# Side-chain changes in a minibinder designed against a dehydrogenase

The starting design is a 63-residue minibinder that lays its third strand alongside a strand of the target, a dehydrogenase, pairing backbone to backbone. Its first helix covers the neighboring, largely hydrophobic surface.

Target sequence, possibly one domain of the enzyme: MKKNGEGSIVNVGSMWAQQAVDATPSSAYSMSKAGLHALTQNLAVELGEHGVRVNAVSPAVVETPIYSEFMDPEDIHENLQAFNDMHPIGRVGESGEVAAVIDFLLSEESSWVTGAIWDVDGGVIAGSM

Starting design: SLDEEFAELVKKLLEAVENNEDLEEVVKEQDGNFTLESVDEDEDGTVITVIRDDGFQQVIVFR

Co-folded model of the target and the binder:
Amino acid sequence: MKKNGEGSIVNVGSMWAQQAVDATPSSAYSMSKAGLHALTQNLAVELGEHGVRVNAVSPAVVETPIYSEFMDPEDIHENLQAFNDMHPIGRVGESGEVAAVIDFLLSEESSWVTGAIWDVDGGVIAGSM
Amino acid sequence: SLDEEFAELVKKLLEAVENNEDLEEVVKEQDGNFTLESVDEDEDGTVITVIRDDGFQQVIVFR
């Protein structure tokens, strides 16, 4: 496979793994988002001259298998349903929905996109601003 | 800072891919702040997933 020094980085906010169980979403989400923004913006500027794009996805509540390390799978689904209403779209997300956006940002189809922080969150941040 | 360490790691990984070097060794040299989660090659390039100790997940694609 031919390498030509181009690349794409997607930073994924860590709080989607903890968001449903740990902190009030607004304060934990705000602190995590600020760090993600700074990392993404700084890297995008620094690595742009090397043909490397840097973007981020900031998920809200997403149902993923990682929660099974903390609780019974049936409890995961039930507990996450409590967060459906905080999402304007009316439900928590599925891991495949976030993955699809990550794949797009990694692909050549997004070749003009760098430094972007994308809220892949069912509308949570838009509704809280 | 972890952000500066990650930026340096990305540059080292770019070199390692070009030189067919051991990517896991490159990640391990970063003071243990990063873990190599996976490396996948396909027709679009090399996809590297790195986990940071603070829980950020980063996916890197070189073409």
């Amino acid at each position: 496979m031919k390498k030509n020094g181009e690349g794409s980085i997607v930073n994924v906010g860590s709080m989607w793994a903890q968001q449903a169980v740990d902190a009030t979403p607004s304060s934990a989400y705000s602190m995590s988002k600020a760090g993600l923004h700074a990392l993404t913006q700084n890297l995008a500027v620094e690595l742009g001259e090397h043909g490397v794009r840097v973007n981020a996805v900031s998920p809200a509540v997403v149902e993923t298998p990682i929660y099974s390390e903390f609780m019974d799978p049936e409890d995961i689904h039930e507990n996450l349903q409590a967060f459906n209403d905080m999402h304007p779209i009316g439900r928590v997300g599925e891991s495949g929905e976030v993955a699809a956006v990550i794949d797009f940002l990694l692909s050549e189809e997004s070749s003009w996109v760098t430094g972007a922080i994308w809220d892949v969150d069912g509308g949570v941040i838009a509704g809280s601003m | 800072s972890l952000d500066e360490e990650f930026a340096e790691l990305v540059k080292k990984l770019l070199e390692a891919v070009e030189n067919n070097e051991d990517l896991e060794e490159v990640v391990k040299e970063q003071d243990g702040n990063f873990t190599l989660e996976s490396v996948d090659e396909d027709e679009d390039g090399t996809v590297i997933t790195v986990i940071r100790d603070d829980g950020f997940q980063q996916v890197i694609v070189f073409r």

On strand 3, binder Gln57, Val59 and Val61 pair with target Val12, Val10 and Ser8, while binder Gln58 hydrogen-bonds to target Asn11. On helix 1, binder Phe6 rests against target Leu43, binder Val10 meets target Ile9 and Leu47, and binder Lys11 forms a salt bridge with target Glu46.

All structures here are modeled, and every effect on binding is computed rather than measured. Each mutant carries binder changes made to the best design so far, the current lead, and is compared with it.

## 1. Lys11Leu/Val59Ile

In silico, Lys11Leu/Val59Ile should leave affinity about the same. Leu11 keeps contact with target Leu47 but gives up the salt bridge. The larger Ile59 reaches target Ile102 as well as Leu106, and binder Arg63 gains a salt bridge to target Glu108. Gains and losses may cancel, and the starting design remains the current lead.

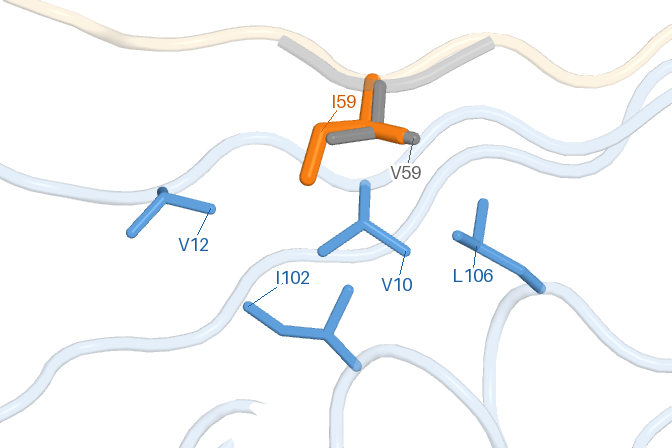
Val59Ile beside target Val10, Val12, Ile102 and Leu106, with the old side chain gray, the new one orange and target residues blue. Dashes in these pictures mark polar contacts in a single prediction; the text goes by what most predictions agree on, which may be fewer bonds.

## 2. Gly55Ala/Arg63Gln

The Gly55Ala/Arg63Gln mutant is predicted to bind worse. In the current lead, Gly55 makes no lasting contact, whereas Arg63 hydrogen-bonds to the backbone of target Asn4, Glu6 and Leu106. The mutant cannot be placed reliably on the target, so contacts cannot explain the decline.

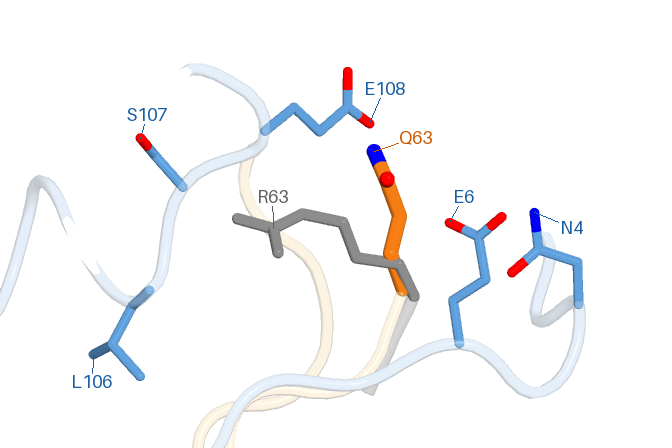
Arg63Gln, overlaid on the earlier design's pose, near target Asn4, Glu6, Leu106 and Glu108.

## 3. Gln58Asn/Val59Ile

Next to the current lead, Gln58Asn/Val59Ile is expected to bind about equally well. The shorter amide of Asn58 makes less contact with target Asn11 but preserves the hydrogen bond. Ile59 meets target Leu106, as valine does, this time without reaching Ile102. Neither change is kept.

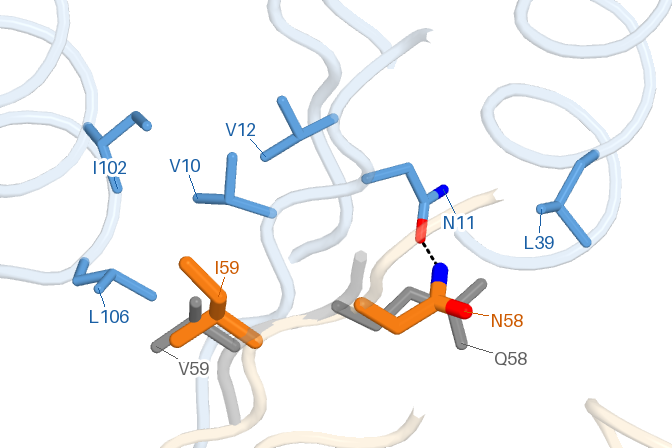
Gln58Asn and Val59Ile with target Val10, Asn11, Ile102 and Leu106.

## 4. Phe6Ile/Phe62Ser

With Phe6Ile/Phe62Ser in place, modeled binding roughly matches that of the current lead. Binder position 6 trades target Leu43 for Leu39, one hydrophobic partner for another. Phe62 only grazes target Glu6 and Gly7, so its ring may be dispensable, and Ser62 makes a backbone hydrogen bond with target Ser8. The current lead stays.

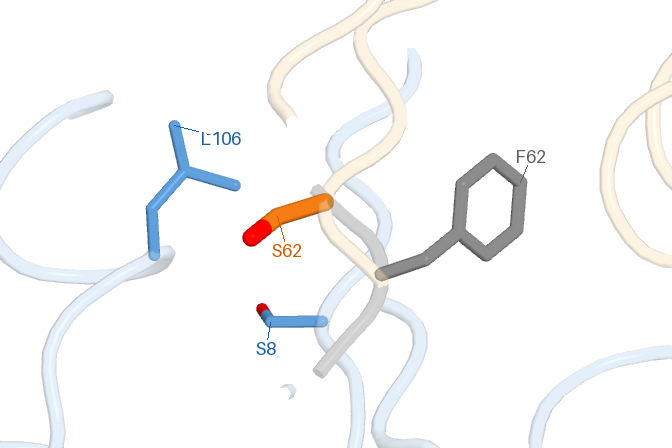
Phe62Ser near target Ser8 and Leu106, with the old binder overlaid on the new pose.

## 5. Phe56Val/Val61Arg

For Phe56Val/Val61Arg, the prediction is better binding. Val56 only skims target Leu36, where phenylalanine sits firmly. Arg61 retains the backbone pairing with target Ser8 and the contact with Leu106, while binder Arg63 gains contact with target Glu6 and a salt bridge to Glu108. Extra positive charge plausibly suits this acidic corner, although neither change is tested alone. Both are carried forward.

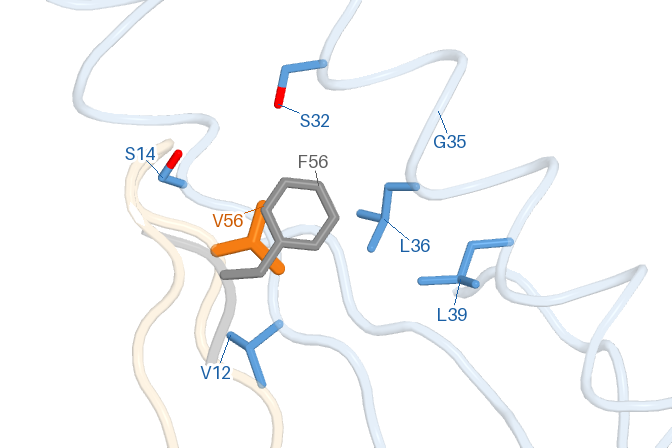
Phe56Val among target Val12, Ser14, Leu36 and Leu39.

## 6. Asp3His/Lys11Asn

In silico, Asp3His/Lys11Asn should lower affinity. Asp3 lies against target Gly35 and Leu39, whereas His3 meets target Asn42. The short, neutral Asn11 of the mutant loses the salt bridge to target Glu46 and, unlike leucine earlier, holds no other contact. Either change could be responsible.

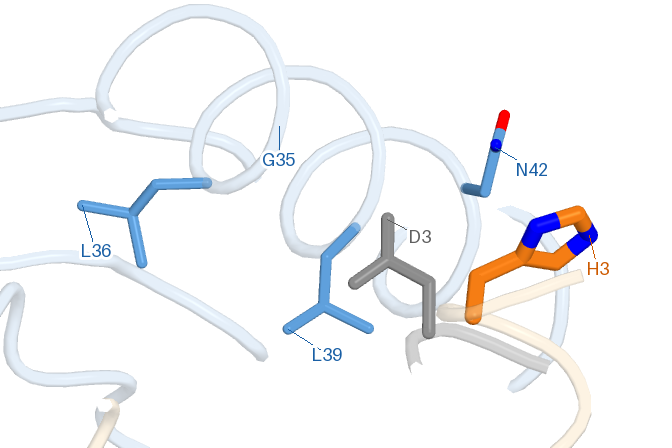
Asp3His beside target Gly35, Leu36, Leu39 and Asn42.

## 7. Leu14Val/Arg61Ile

The Leu14Val/Arg61Ile mutant probably binds worse, according to the models. Val14 loses leucine's light contact with target Leu47 and Val52, and Ile61 no longer pairs with target Ser8 or rests on Leu106. The binder shifts, separating its Val10, Gln58 and Val59 from target Ile9, Asn11 and Leu106, respectively. The disturbance thus spreads well beyond the changed residues.

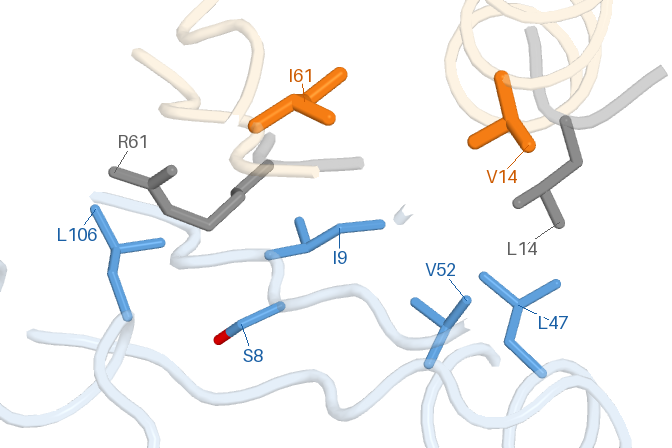
Leu14Val and Arg61Ile with target Ser8, Ile9, Leu47, Val52 and Leu106.

## 8. Phe6Ile/Arg63Met

Compared with the current lead, Phe6Ile/Arg63Met is predicted to bind less well. Ile6 keeps target Leu39 and Leu43 but loses Ile9. Met63 still lies against target Glu6 and Glu108 but cannot form a salt bridge. Since Phe6Ile is tolerated in mutant 4, albeit with another partner change, the missing charge is the likelier cause.

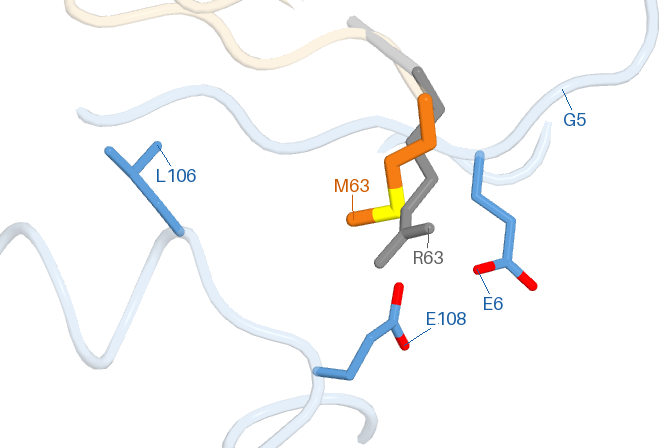
Arg63Met near target Gly5, Glu6, Leu106 and Glu108.

## 9. Asp54Thr/Gln57Met

With Asp54Thr/Gln57Met in place, the target is expected to be engaged about as well as before. Binder loop position 54 has no persistent contact with either side chain. Met57 keeps glutamine's contact and backbone hydrogen bond with target Val12, a bond that requires no particular side chain. The changes are not retained.

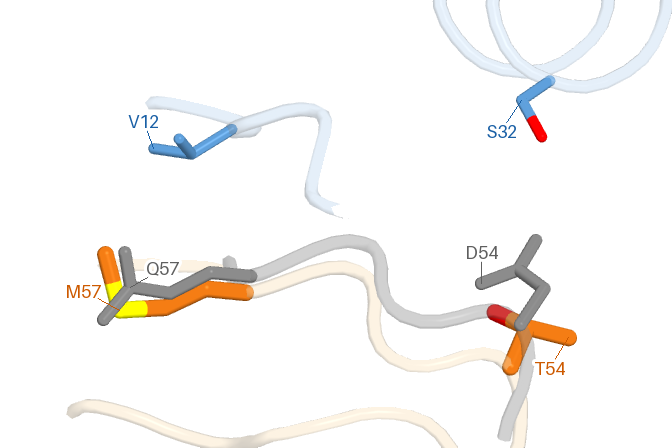
Asp54Thr and Gln57Met with target Val12 and Ser32.

## 10. Leu14Gln/Gly45Ser

For Leu14Gln/Gly45Ser, the computed result is better binding. Whereas Leu14 merely brushes target Leu47 and Val52, Gln14 settles against target Gly5 and hydrogen-bonds to the backbone of Gly5 and His50. An amide appears to suit these loops, whose backbone offers polar partners. Binder Lys11 also gains contact with target Leu47 and His50, and binder Arg52 with target Leu39. Position 45 of the binder stays off the interface, though an indirect contribution is possible. This mutant becomes the current lead.

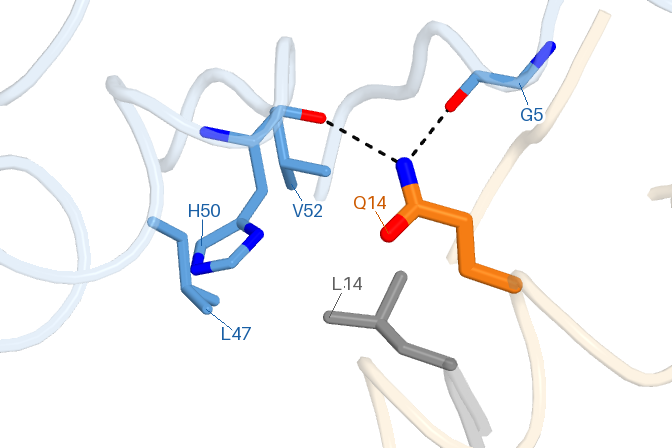
Leu14Gln among target Gly5, Leu47, His50 and Val52.

## 11. Gln58Met/Phe62Tyr

In silico, Gln58Met/Phe62Tyr should reduce affinity. Met58 lacks the amide through which both glutamine and asparagine can bond to target Asn11, a plausible cost. Tyr62, like phenylalanine, stays peripheral. Binder Arg63 gains a salt bridge to target Glu6, but binder Lys11 and Gln14 both release target His50.

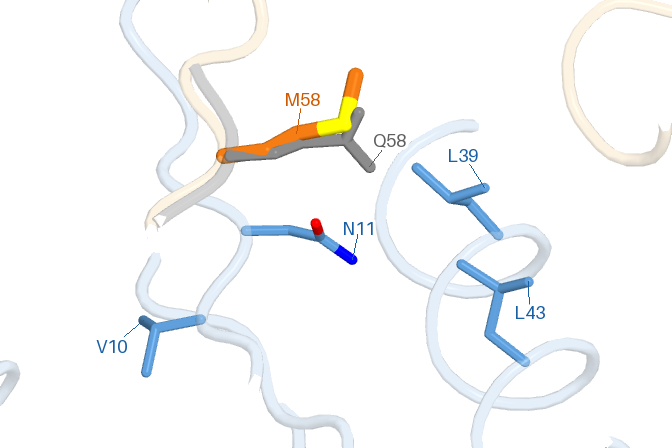
Gln58Met beside target Val10, Asn11, Leu39 and Leu43.

## 12. Arg52Glu/Arg61Tyr

The Arg52Glu/Arg61Tyr mutant is predicted to bind far worse. Glu52 scarcely reaches target Leu39. In the current lead, Arg61 lies along target Leu106 and hydrogen-bonds to its backbone; Tyr61 does neither, keeping only the pairing with target Ser8. Both changes also make an acidic binder more negative, which may be unfavorable near the target's glutamates.

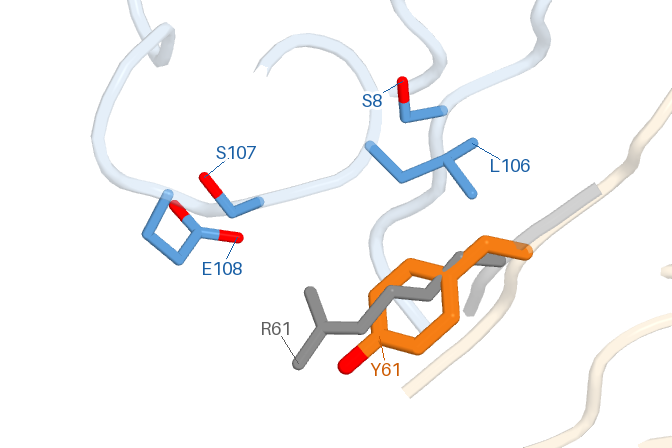
Arg61Tyr near target Ser8, Leu106, Ser107 and Glu108.

## 13. Gln14Arg/Val59Ala

Next to the current lead, Gln14Arg/Val59Ala is expected to bind much more weakly. Arg14 loses the hydrogen bonds to target Gly5 and His50, and binder Val10 and Lys11 come away from target Leu47. Ala59 keeps its backbone pairing and still meets target Leu106, but offers less hydrophobic surface. Helix and strand may both suffer.

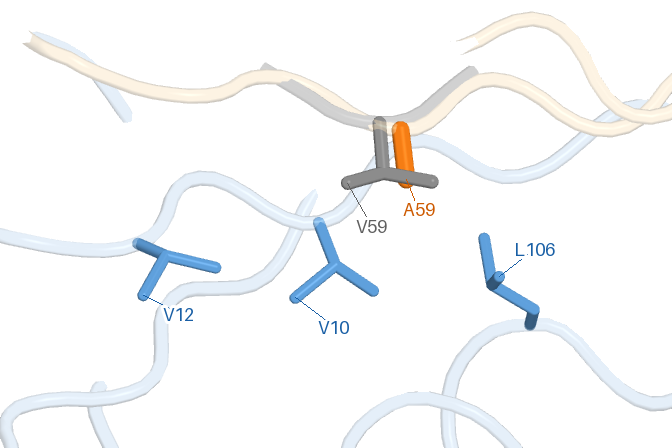
Val59Ala with target Val10, Val12 and Leu106.

## 14. Gln14Glu/Glu18Asp

With Gln14Glu/Glu18Asp in place, modeled binding is weaker. Glu14 resembles glutamine in shape, but its carboxylate cannot donate hydrogen bonds, which may explain the lost bonds to target Gly5 and His50. The shorter Asp18 no longer reaches target Gly5, and binder Lys11 loses its salt bridge to target Glu46.

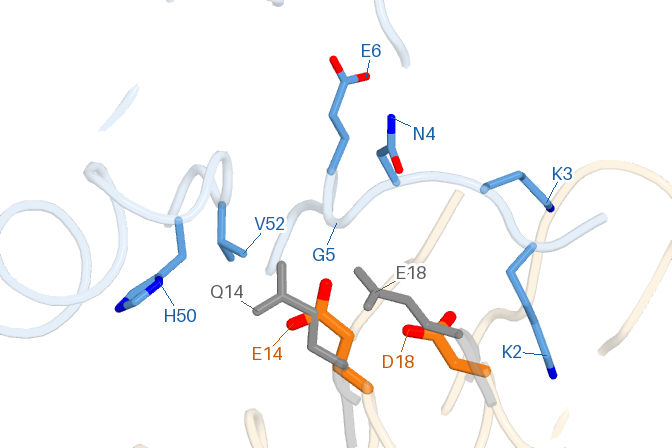
Gln14Glu and Glu18Asp near target Gly5, Glu6, His50 and Val52.

## 15. Lys11Arg/Gln14Asn

For Lys11Arg/Gln14Asn, the prediction is worse binding. Arg11 keeps the positive charge but holds none of lysine's contacts with target Glu46, Leu47 and His50. Asn14 keeps the amide but, being shorter, only grazes target Lys3 and Gly5. Length and shape seem to matter here alongside chemistry.

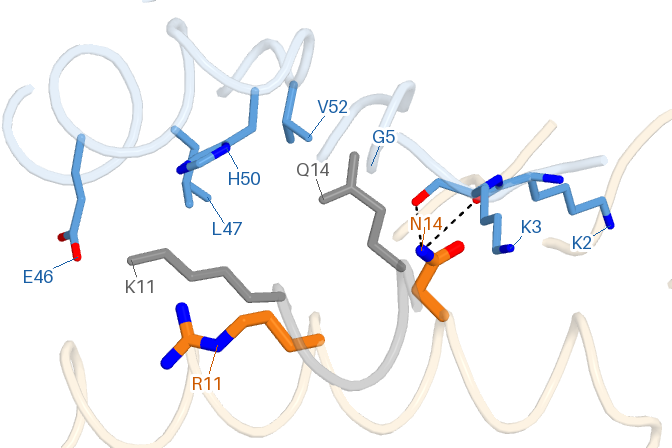
Lys11Arg and Gln14Asn with target Lys3, Gly5, Glu46, Leu47 and His50.

## 16. Gln57Thr/Val59Ile

In silico, Gln57Thr/Val59Ile should raise affinity. Both residues keep their backbone pairing, and Ile59 adds target Ile102 to its contact with Leu106. Thr57 gains no contact, but β-branched residues favor strands and may steady this one. Val59Ile brings no net gain in mutants 1 and 3, so the benefit may depend on threonine or on the surrounding sequence. Both changes enter the current lead.

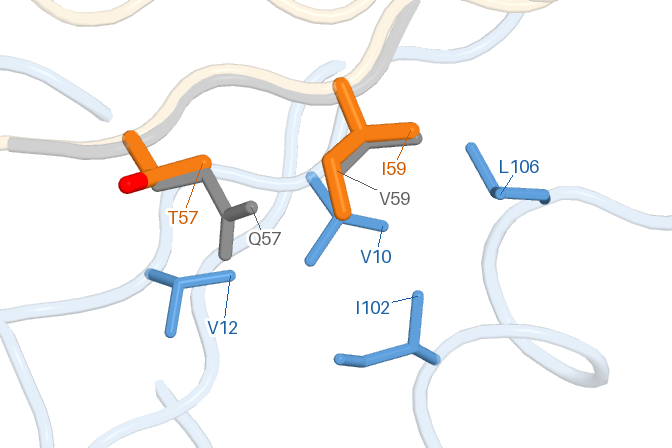
Gln57Thr and Val59Ile beside target Val10, Val12, Ile102 and Leu106.

## 17. Asn19Glu/Val56Trp

The Asn19Glu/Val56Trp mutant is computed to bind worse. Binder position 19 stays clear of the target. Trp56 covers target Gly35, Leu36 and Leu39, going well beyond valine's light contacts, but binder Arg52 loses its place on Leu39. The bulky ring may crowd it out, or the added charge of Glu19 may carry a cost.

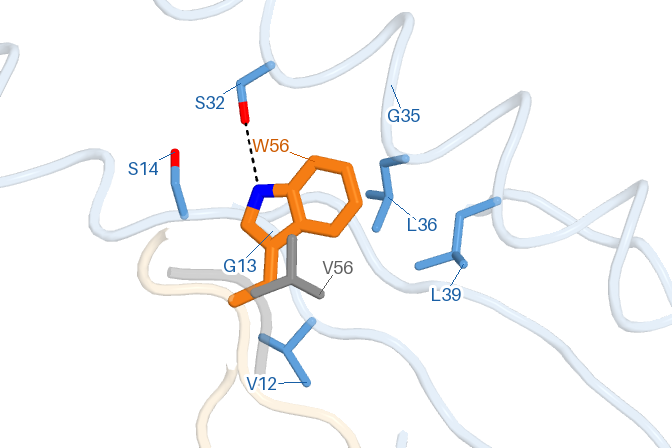
Val56Trp among target Val12, Gly35, Leu36 and Leu39.

## 18. Lys11Glu/Ile59Val

Relative to the current lead, Lys11Glu/Ile59Val is predicted to bind far worse. Glu11 loses all of lysine's contacts and presumably repels target Glu46, while Val59 gives up target Ile102. Binder Val10 also leaves target Leu47, and binder Gln14 leaves target Gly5, suggesting that the helix loosens.

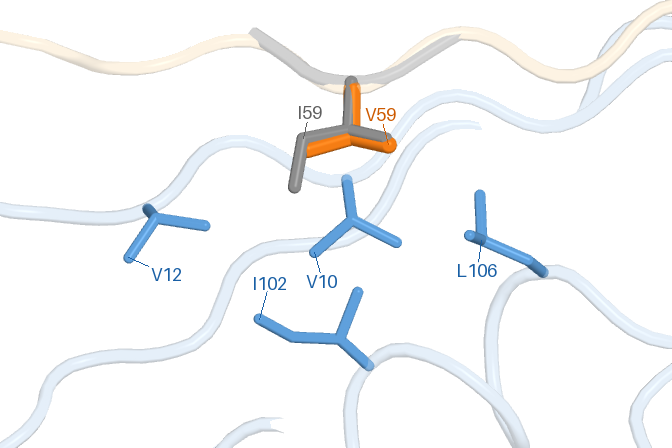
Ile59Val with target Val10, Val12, Ile102 and Leu106.

## The resulting design and what the target favors

The best design overall is mutant 16, which carries Leu14Gln/Gly45Ser/Phe56Val/Gln57Thr/Val59Ile/Val61Arg. It is predicted to bind far better than the starting design, and its interface is modeled with confidence.

Final design: SLDEEFAELVKKLQEAVENNEDLEEVVKEQDGNFTLESVDEDEDSTVITVIRDDGVTQIIRFR

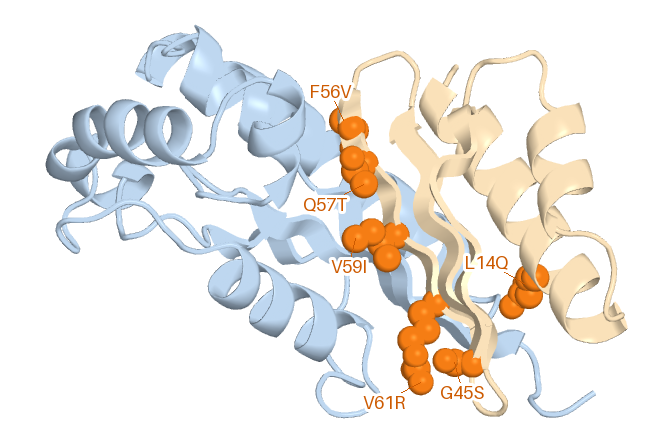
The whole final complex, with the target pale blue, the binder pale orange and side chains that differ from the start as orange spheres.

The predictions favor a binder that pairs a strand with target Ser8 through Val12 and lays a helix over the adjacent hydrophobic surface. Because the changes come in pairs, preferences at single positions remain inferences.

On the binder strand, the favored residues are an amide at 58 for target Asn11, isoleucine at 59 (together with Thr57) for target Ile102 and Leu106, and arginines at 61 and 63 for target Leu106 and Glu108. A compact residue suffices at 56. On the binder helix, positions 6 and 10 supply hydrophobic contact with target Ile9, Leu43 and Leu47. Lysine at 11 complements target Glu46, and glutamine at 14 has the reach and polarity to bridge the target's Gly5 and His50 backbones.

The predictions argue against acidic residues at binder positions 11, 14 and 52, tryptophan at 56, alanine at 59, and removing the amide at 58 or the arginines at 61 and 63. Even conservative replacements of binder Lys11 and Gln14, made together, are expected to weaken binding.